Side-chain swaps in a nanobody against methyltransferase-like protein 5

A histidine sat on a strand of the target, methyltransferase-like protein 5 from Streptophytina, with hydrophobic and acidic side chains for neighbours. A nanobody was modelled against this surface and altered by one or two swaps at a time. Nobody measured binding here: every structure and outcome was a computed prediction.

Target sequence: MKLKQLEGLLGGLQQFPQPKVELEQYPTGPHIASRMLFTAENSFEDVSDKVVADFGCGCGTLGVAAALLSAEHVLGIDIDPESLEIASNNAEELEVDIDFIQSNVMDLGWRGRIVDTVIMNPPFGTRKKGADLDFLSVALKVASQAVYSLHKTSTRDHVKRTALKGFQC

Starting nanobody: EVQLVESGGGLVQPGGSLTLSCAASGFISNIFFEAWYRQAPGKKRELVAGIFSNGGTFYMDSVKGRFTISRDNAKNSVYLQMNSLRAEDTAVYYCAARQRLGGGVSSYWGQGTLVTVSS

Computed backbone of the complex, before any changes:
Amino acid sequence: MKLKQLEGLLGGLQQFPQPKVELEQYPTGPHIASRMLFTAENSFEDVSDKVVADFGCGCGTLGVAAALLSAEHVLGIDIDPESLEIASNNAEELEVDIDFIQSNVMDLGWRGRIVDTVIMNPPFGTRKKGADLDFLSVALKVASQAVYSLHKTSTRDHVKRTALKGFQC
Amino acid sequence: EVQLVESGGGLVQPGGSLTLSCAASGFISNIFFEAWYRQAPGKKRELVAGIFSNGGTFYMDSVKGRFTISRDNAKNSVYLQMNSLRAEDTAVYYCAARQRLGGGVSSYWGQGTLVTVSS
Repeated sequence: MKLKQLEGLLGGLQQFPQPKVELEQYPTGPHIASRMLFTAENSFEDVSDKVVADFGCGCGTLGVAAALLSAEHVLGIDIDPESLEIASNNAEELEVDIDFIQSNVMDLGWRGRIVDTVIMNPPFGTRKKGADLDFLSVALKVASQAVYSLHKTSTRDHVKRTALKGFQC
Repeated sequence: EVQLVESGGGLVQPGGSLTLSCAASGFISNIFFEAWYRQAPGKKRELVAGIFSNGGTFYMDSVKGRFTISRDNAKNSVYLQMNSLRAEDTAVYYCAARQRLGGGVSSYWGQGTLVTVSS
């Protein structure tokens, strides 16, 4: 699949009609999401044939991108059941298979490195201090290969990749 | 082909317990993920609990501390121990398995077992 095809498919997804500020619900744009996942696969082989978890998946934009790039299995985790309903509809419309879990990422109870790659657009901590670091902390415990997170600066969006293969001897 | 057979559903009072079983048979090599789903009337099917081949487990928030998923590899079976059952746990429960063969993923589903929690 080419980058423009991926971006076009993500551009058609349903987003939050009324974002919940207390949950820091911000849509993930199709441009940055497509570039993030395309680079993750094309440069690092972190998606195709991998088990991928989308932490705080919202309407599922990142998780759907991973499934379209042939992830072996995608798990989307979000606390908001309304967001997961939208995400489920988005996955169904694109005929991709994603398992959605209504849960707080902090309370997953996952033990060991049970997924290959975690992707996330985490809460920025503007409403709950340190929420982005809490998501990252869980991701670093459960991913065996890589963690990808979106970050915003005052001037640009960028993707942060943390490789985990160097920690396994 | 993988065949999944659920058992253990039934009628139980609030606060009661049930154990669901899912026996797998057929060509079961390379199953990497097994899970329990449930579907209540008028609602979408939802993932309740899952177990990966490496032993990692996870649960939806509403069942944490009450439900336990486990696997017995000798019996090729997955179990869902359900304690402190509530009326909202009433649903048809489905076992599912995902298998990777030859570069593809296949999913298999049981026929479902009904759990009713009622006074």

Residues are numbered sequentially along each chain, without an antibody scheme. Every swap was in the nanobody, and each mutant was built from and compared with the working design, the best one up to that point.

1. F32I and F52G came together, replacing a CDR1 ring that lay against target E72 and a CDR2 ring that covered target V51, L75 and I114. Predicted binding was reduced. The mutant could not be placed reliably on the target, and the cost could not be assigned to either swap.

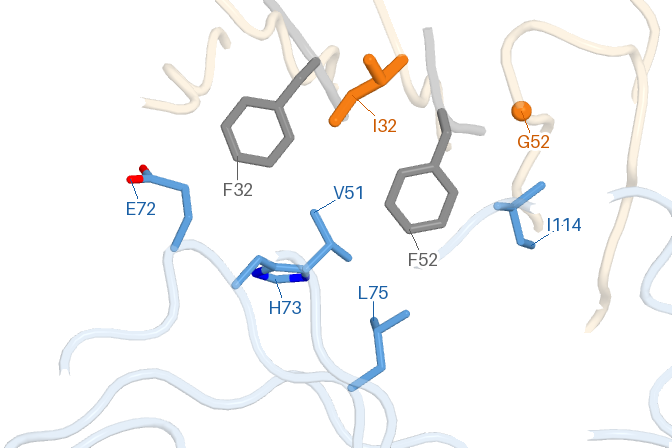
F32I and F52G with target V51, E72, H73, L75 and I114, old side chains in gray, new ones in orange and target residues in blue. Only one of the repeated predictions is pictured each time, with dashes for its possible hydrogen bonds; only those that persist from model to model count as bonds in the text.

2. F33I replaced the CDR1 phenylalanine resting on target H73. Predicted binding was essentially unchanged, and F33 stayed. The isoleucine found no consistent partner, and binder R98 lost its hydrogen bond to target H73, so these contacts seemed dispensable in this setting.

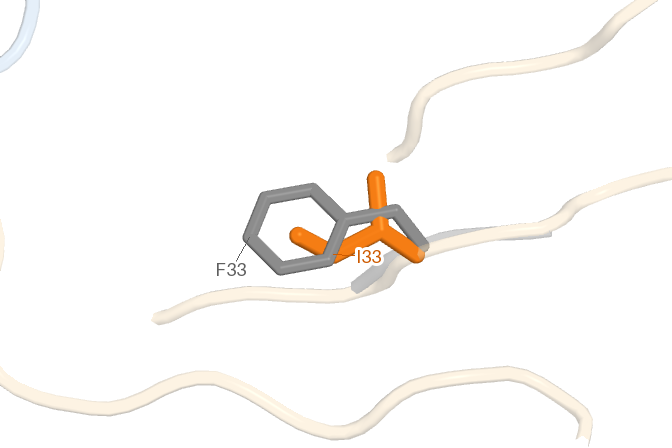
F33I, with the old binder laid onto the new pose.

3. Y59V changed a CDR2 tyrosine that only grazed target I101. This mutant ranked lower. No dependable pose emerged, which so slight a contact did not explain; perhaps the tyrosine supported the nanobody's own structure.

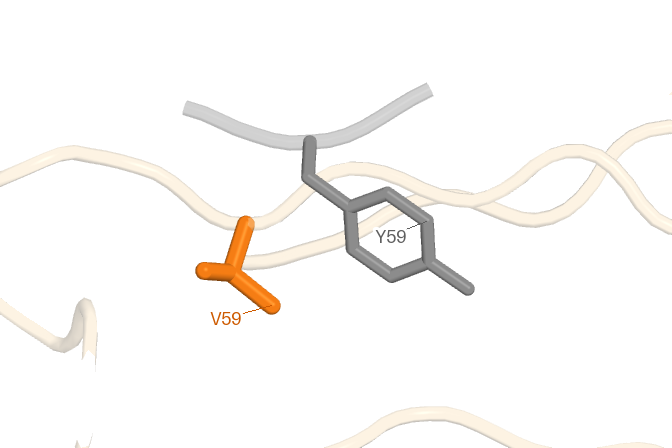
Close-up of the Y59V swap.

4. R98Y exchanged a CDR3 arginine that leaned on target H73, hydrogen-bonded to it and formed salt bridges with target D97 and D99. The swap was expected to hurt. The binding geometry became uncertain, plausibly because a neutral ring could not balance the carboxylates.

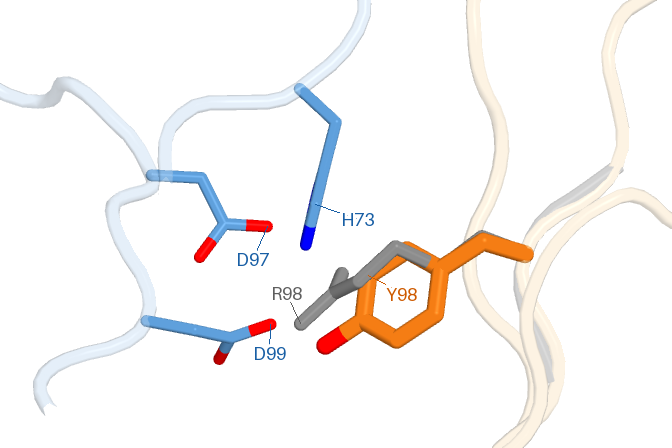
R98Y laid onto the earlier pose, with target H73, D97 and D99.

5. G56Y put a ring on a CDR2 glycine that brushed target R111 and I114. The mutant was predicted to bind far more weakly. It had no convincing placement. There may have been too little room, or the loop may have needed a backbone shape that glycine adopts easily.

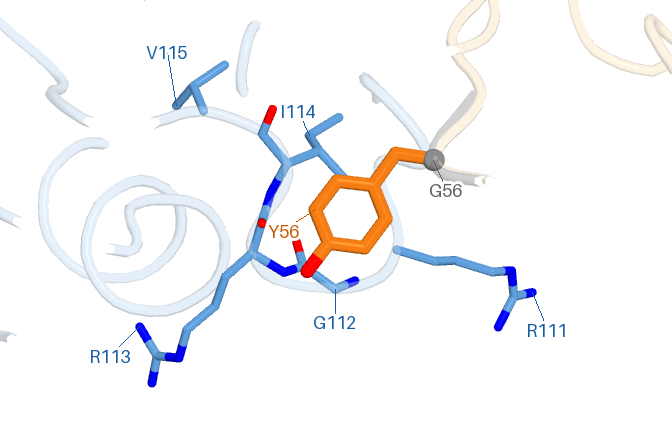
G56Y laid onto the earlier pose, beside target R111 through V115.

6. R98N put a short amide in place of the arginine that reached target H73, D97 and D99. Predicted binding fell sharply, and no trustworthy pose remained. Asparagine and tyrosine can both form hydrogen bonds, so their shared result suggested that arginine's charge, delivered at the end of a long side chain, mattered.

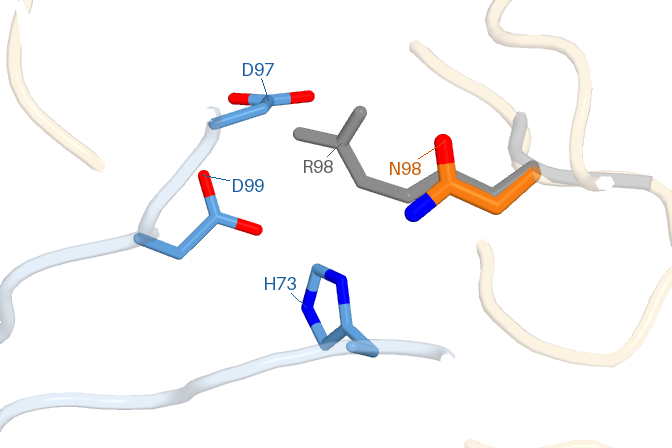
R98N laid onto the earlier pose, with target H73, D97 and D99.

7. G56H introduced an imidazole at the glycine skimming target R111 and I114. It ranked far lower, with its position on the target unresolved. A smaller, more polar ring fared much as tyrosine had, again consistent with crowding or backbone strain.

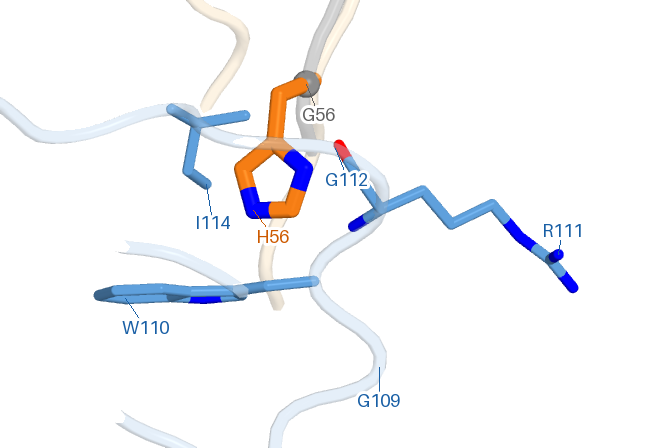
G56H laid onto the earlier pose, near target G109 through G112 and I114.

8. F32Y added a hydroxyl to the CDR1 ring lying against target E72. This mutant was predicted to bind far more tightly and became the working design. Y32 made only glancing contact with target V51, E72 and H73, too little to explain the gain. A ring with a polar tip may simply have suited this partly polar surface.

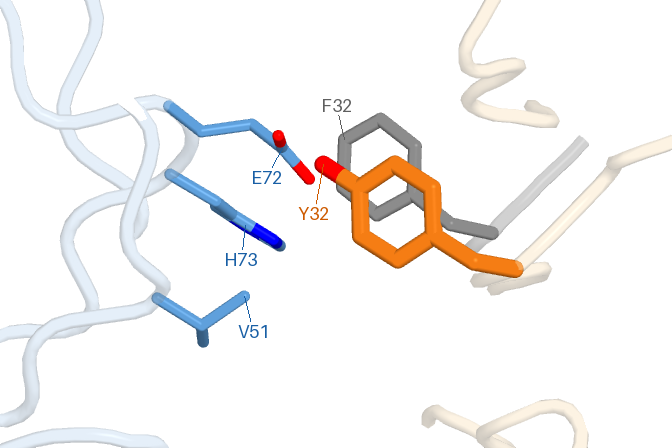
F32Y with target V51, E72 and H73.

9. F52I put a branched aliphatic side chain where the CDR2 ring had covered target V51, L75 and I114. Predicted binding improved, and the swap was kept. The nanobody shifted, with I52 settling against target W110 and I114 while binder F33 picked up target L75. The smaller hydrophobe probably allowed a better seating of both loops.

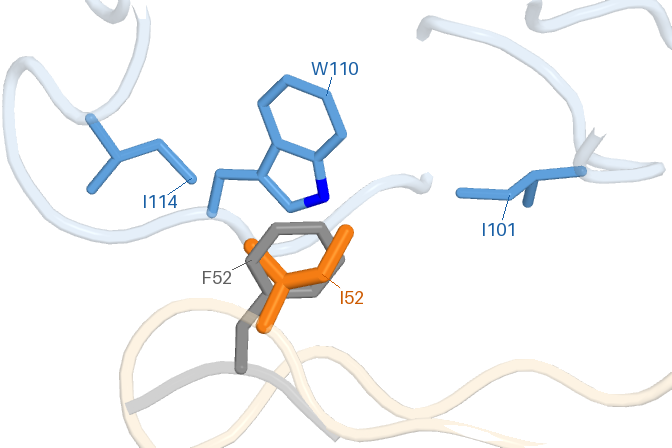
F52I with target I101, W110 and I114, the old binder laid onto the new pose.

10. S53G and V105I were made together. In CDR2, S53 had touched target R111 and I114 and hydrogen-bonded to the R111 backbone; in CDR3, V105 had rested on target V51 and E72. The pair ranked higher, and both joined the working design. G53 merely skimmed I114, while I105 kept the valine's partners. A freer loop or fuller packing could have been responsible, but neither swap was tested alone.

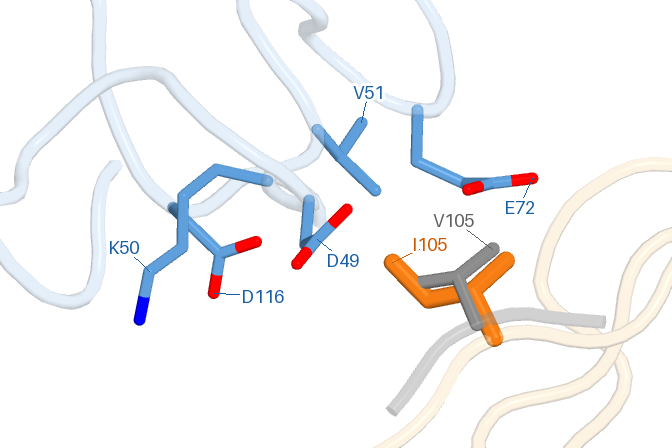
V105I with target D49, K50, V51, E72 and D116.

11. F33L replaced the ring that now lay across target H73 and L75. Predicted binding was greatly reduced. Leucine only brushed target H73 and D99, and hydrogen bonds vanished from binder K64 to target Q102 and from binder R100 to the target I114 backbone. Since isoleucine had been tolerated earlier, the ring may have become important only in the shifted pose.

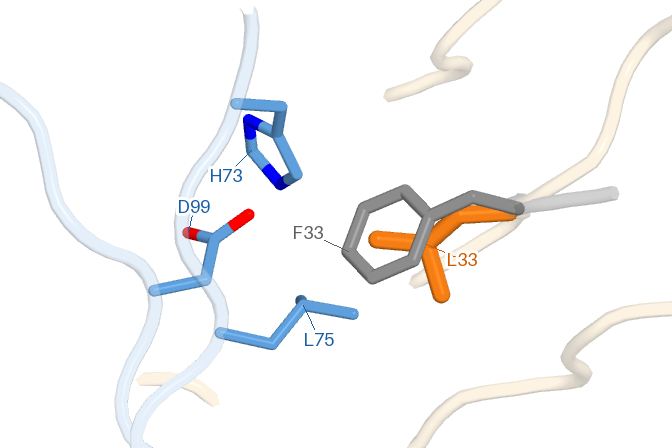
F33L with target H73, L75 and D99.

12. F58Y and R98L altered the CDR2 ring on target I101 and the arginine engaging target H73 and D99. Together they were expected to hurt badly. The complex could not be modelled with confidence. Loss of the charge would fit the other swaps at position 98, though F58Y might also have contributed.

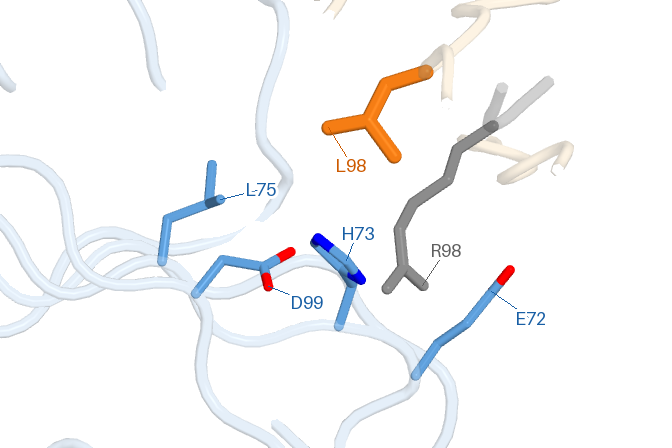
R98L with target E72, H73, L75 and D99.

13. Y32D exchanged a tyrosine that by now nestled against target V51, H73 and I114 and hydrogen-bonded to H73. The mutant ranked far lower. Aspartate held no stable contact and the pose moved. New framework contacts, including a salt bridge from binder R45 to target D99, apparently could not offset losses such as binder F33 leaving target L75. A short, charged group was probably a poor match for the valine and isoleucine.

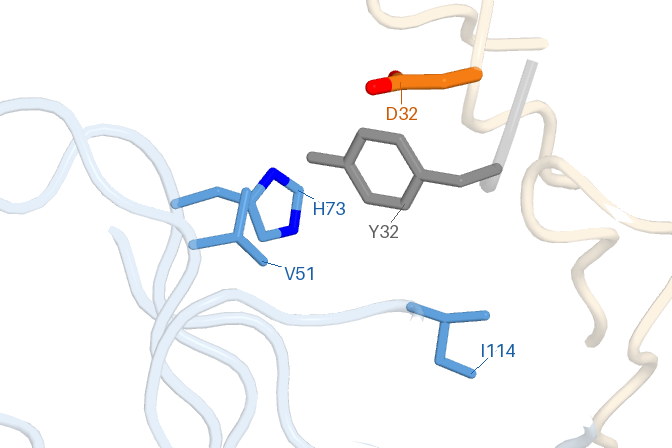
Y32D with target V51, H73 and I114.

14. Y32V put a small hydrophobe in place of the same tyrosine on target V51, H73 and I114. Much weaker binding was predicted. Valine also lacked a lasting partner, the nanobody slid, and binder R100 lost its bond to the target backbone, while binder K64 switched from target Q102 to S103. Hydrophobicity without the ring's reach seemed insufficient.

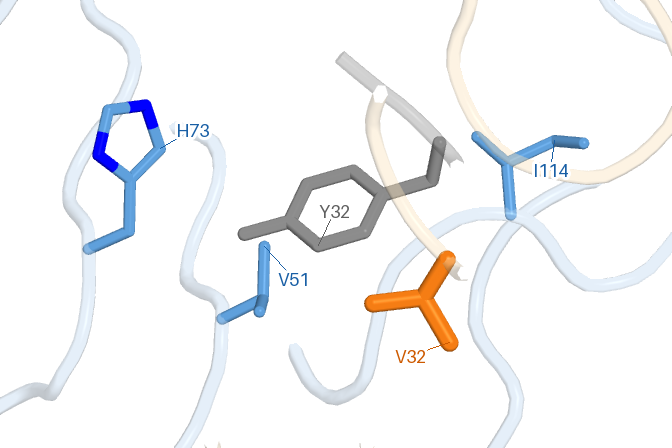
Y32V with target V51, H73 and I114.

15. G53I and G56T placed branched side chains on CDR2 glycines, the former lightly touching target I114 and the latter target L108, G109 and W110. Predicted binding dropped steeply, and no clear pose was found. The swaps were not separated, but the result agreed with a need for glycine at position 56.

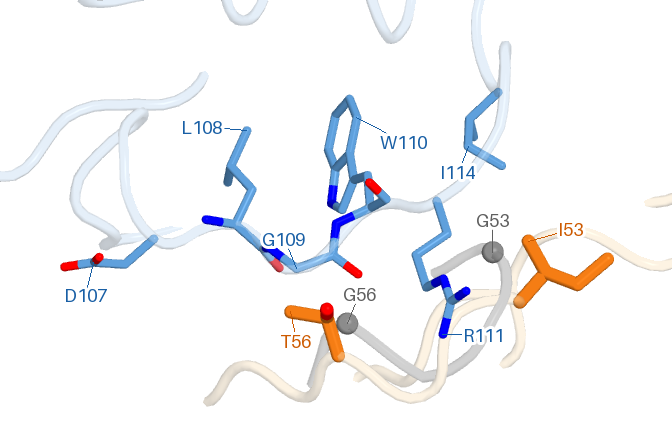
G53I and G56T laid onto the earlier pose, with target D107 through R111 and I114.

The best design overall carried F32Y, F52I, S53G and V105I. It ranked far higher than the start, and its interface was predicted with confidence.

Final nanobody: EVQLVESGGGLVQPGGSLTLSCAASGFISNIYFEAWYRQAPGKKRELVAGIIGNGGTFYMDSVKGRFTISRDNAKNSVYLQMNSLRAEDTAVYYCAARQRLGGGISSYWGQGTLVTVSS

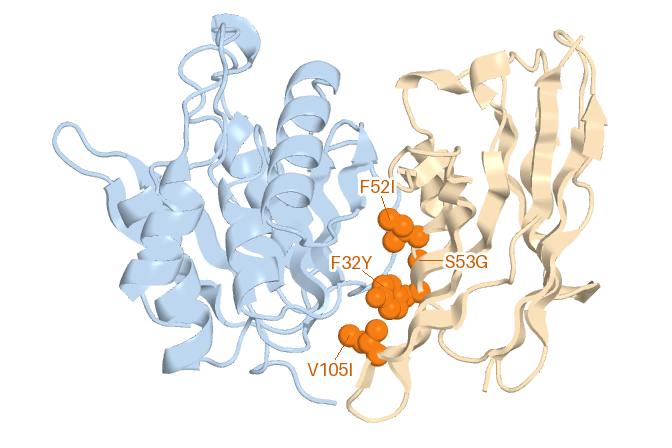
The whole final complex, with the target pale blue, the binder pale orange and side chains that differ from the start as orange spheres.

The predictions favored a binder that surrounded target H73: tyrosine at 32 for packing and a hydrogen bond, phenylalanine at 33 extending to target L75, and arginine at 98 also pairing with target D99. Hydrophobic side chains covered the neighbouring surface, with binder I52 on target W110 and I114, binder F58 on target I101, and binder I105 on target V51 and E72. Polar links completed the modelled interface, from binder Y37, K44, K64 and R100 to target D99, E92, Q102 and D116 respectively, although those positions were never varied.

They also favored a compact CDR2, with glycine at 56 and, less certainly, at 53. The changes to avoid were neutral replacements for R98, rings at 56, short side chains at 32, valine at 59, and leucine at 33 once the phenylalanine had reached target L75.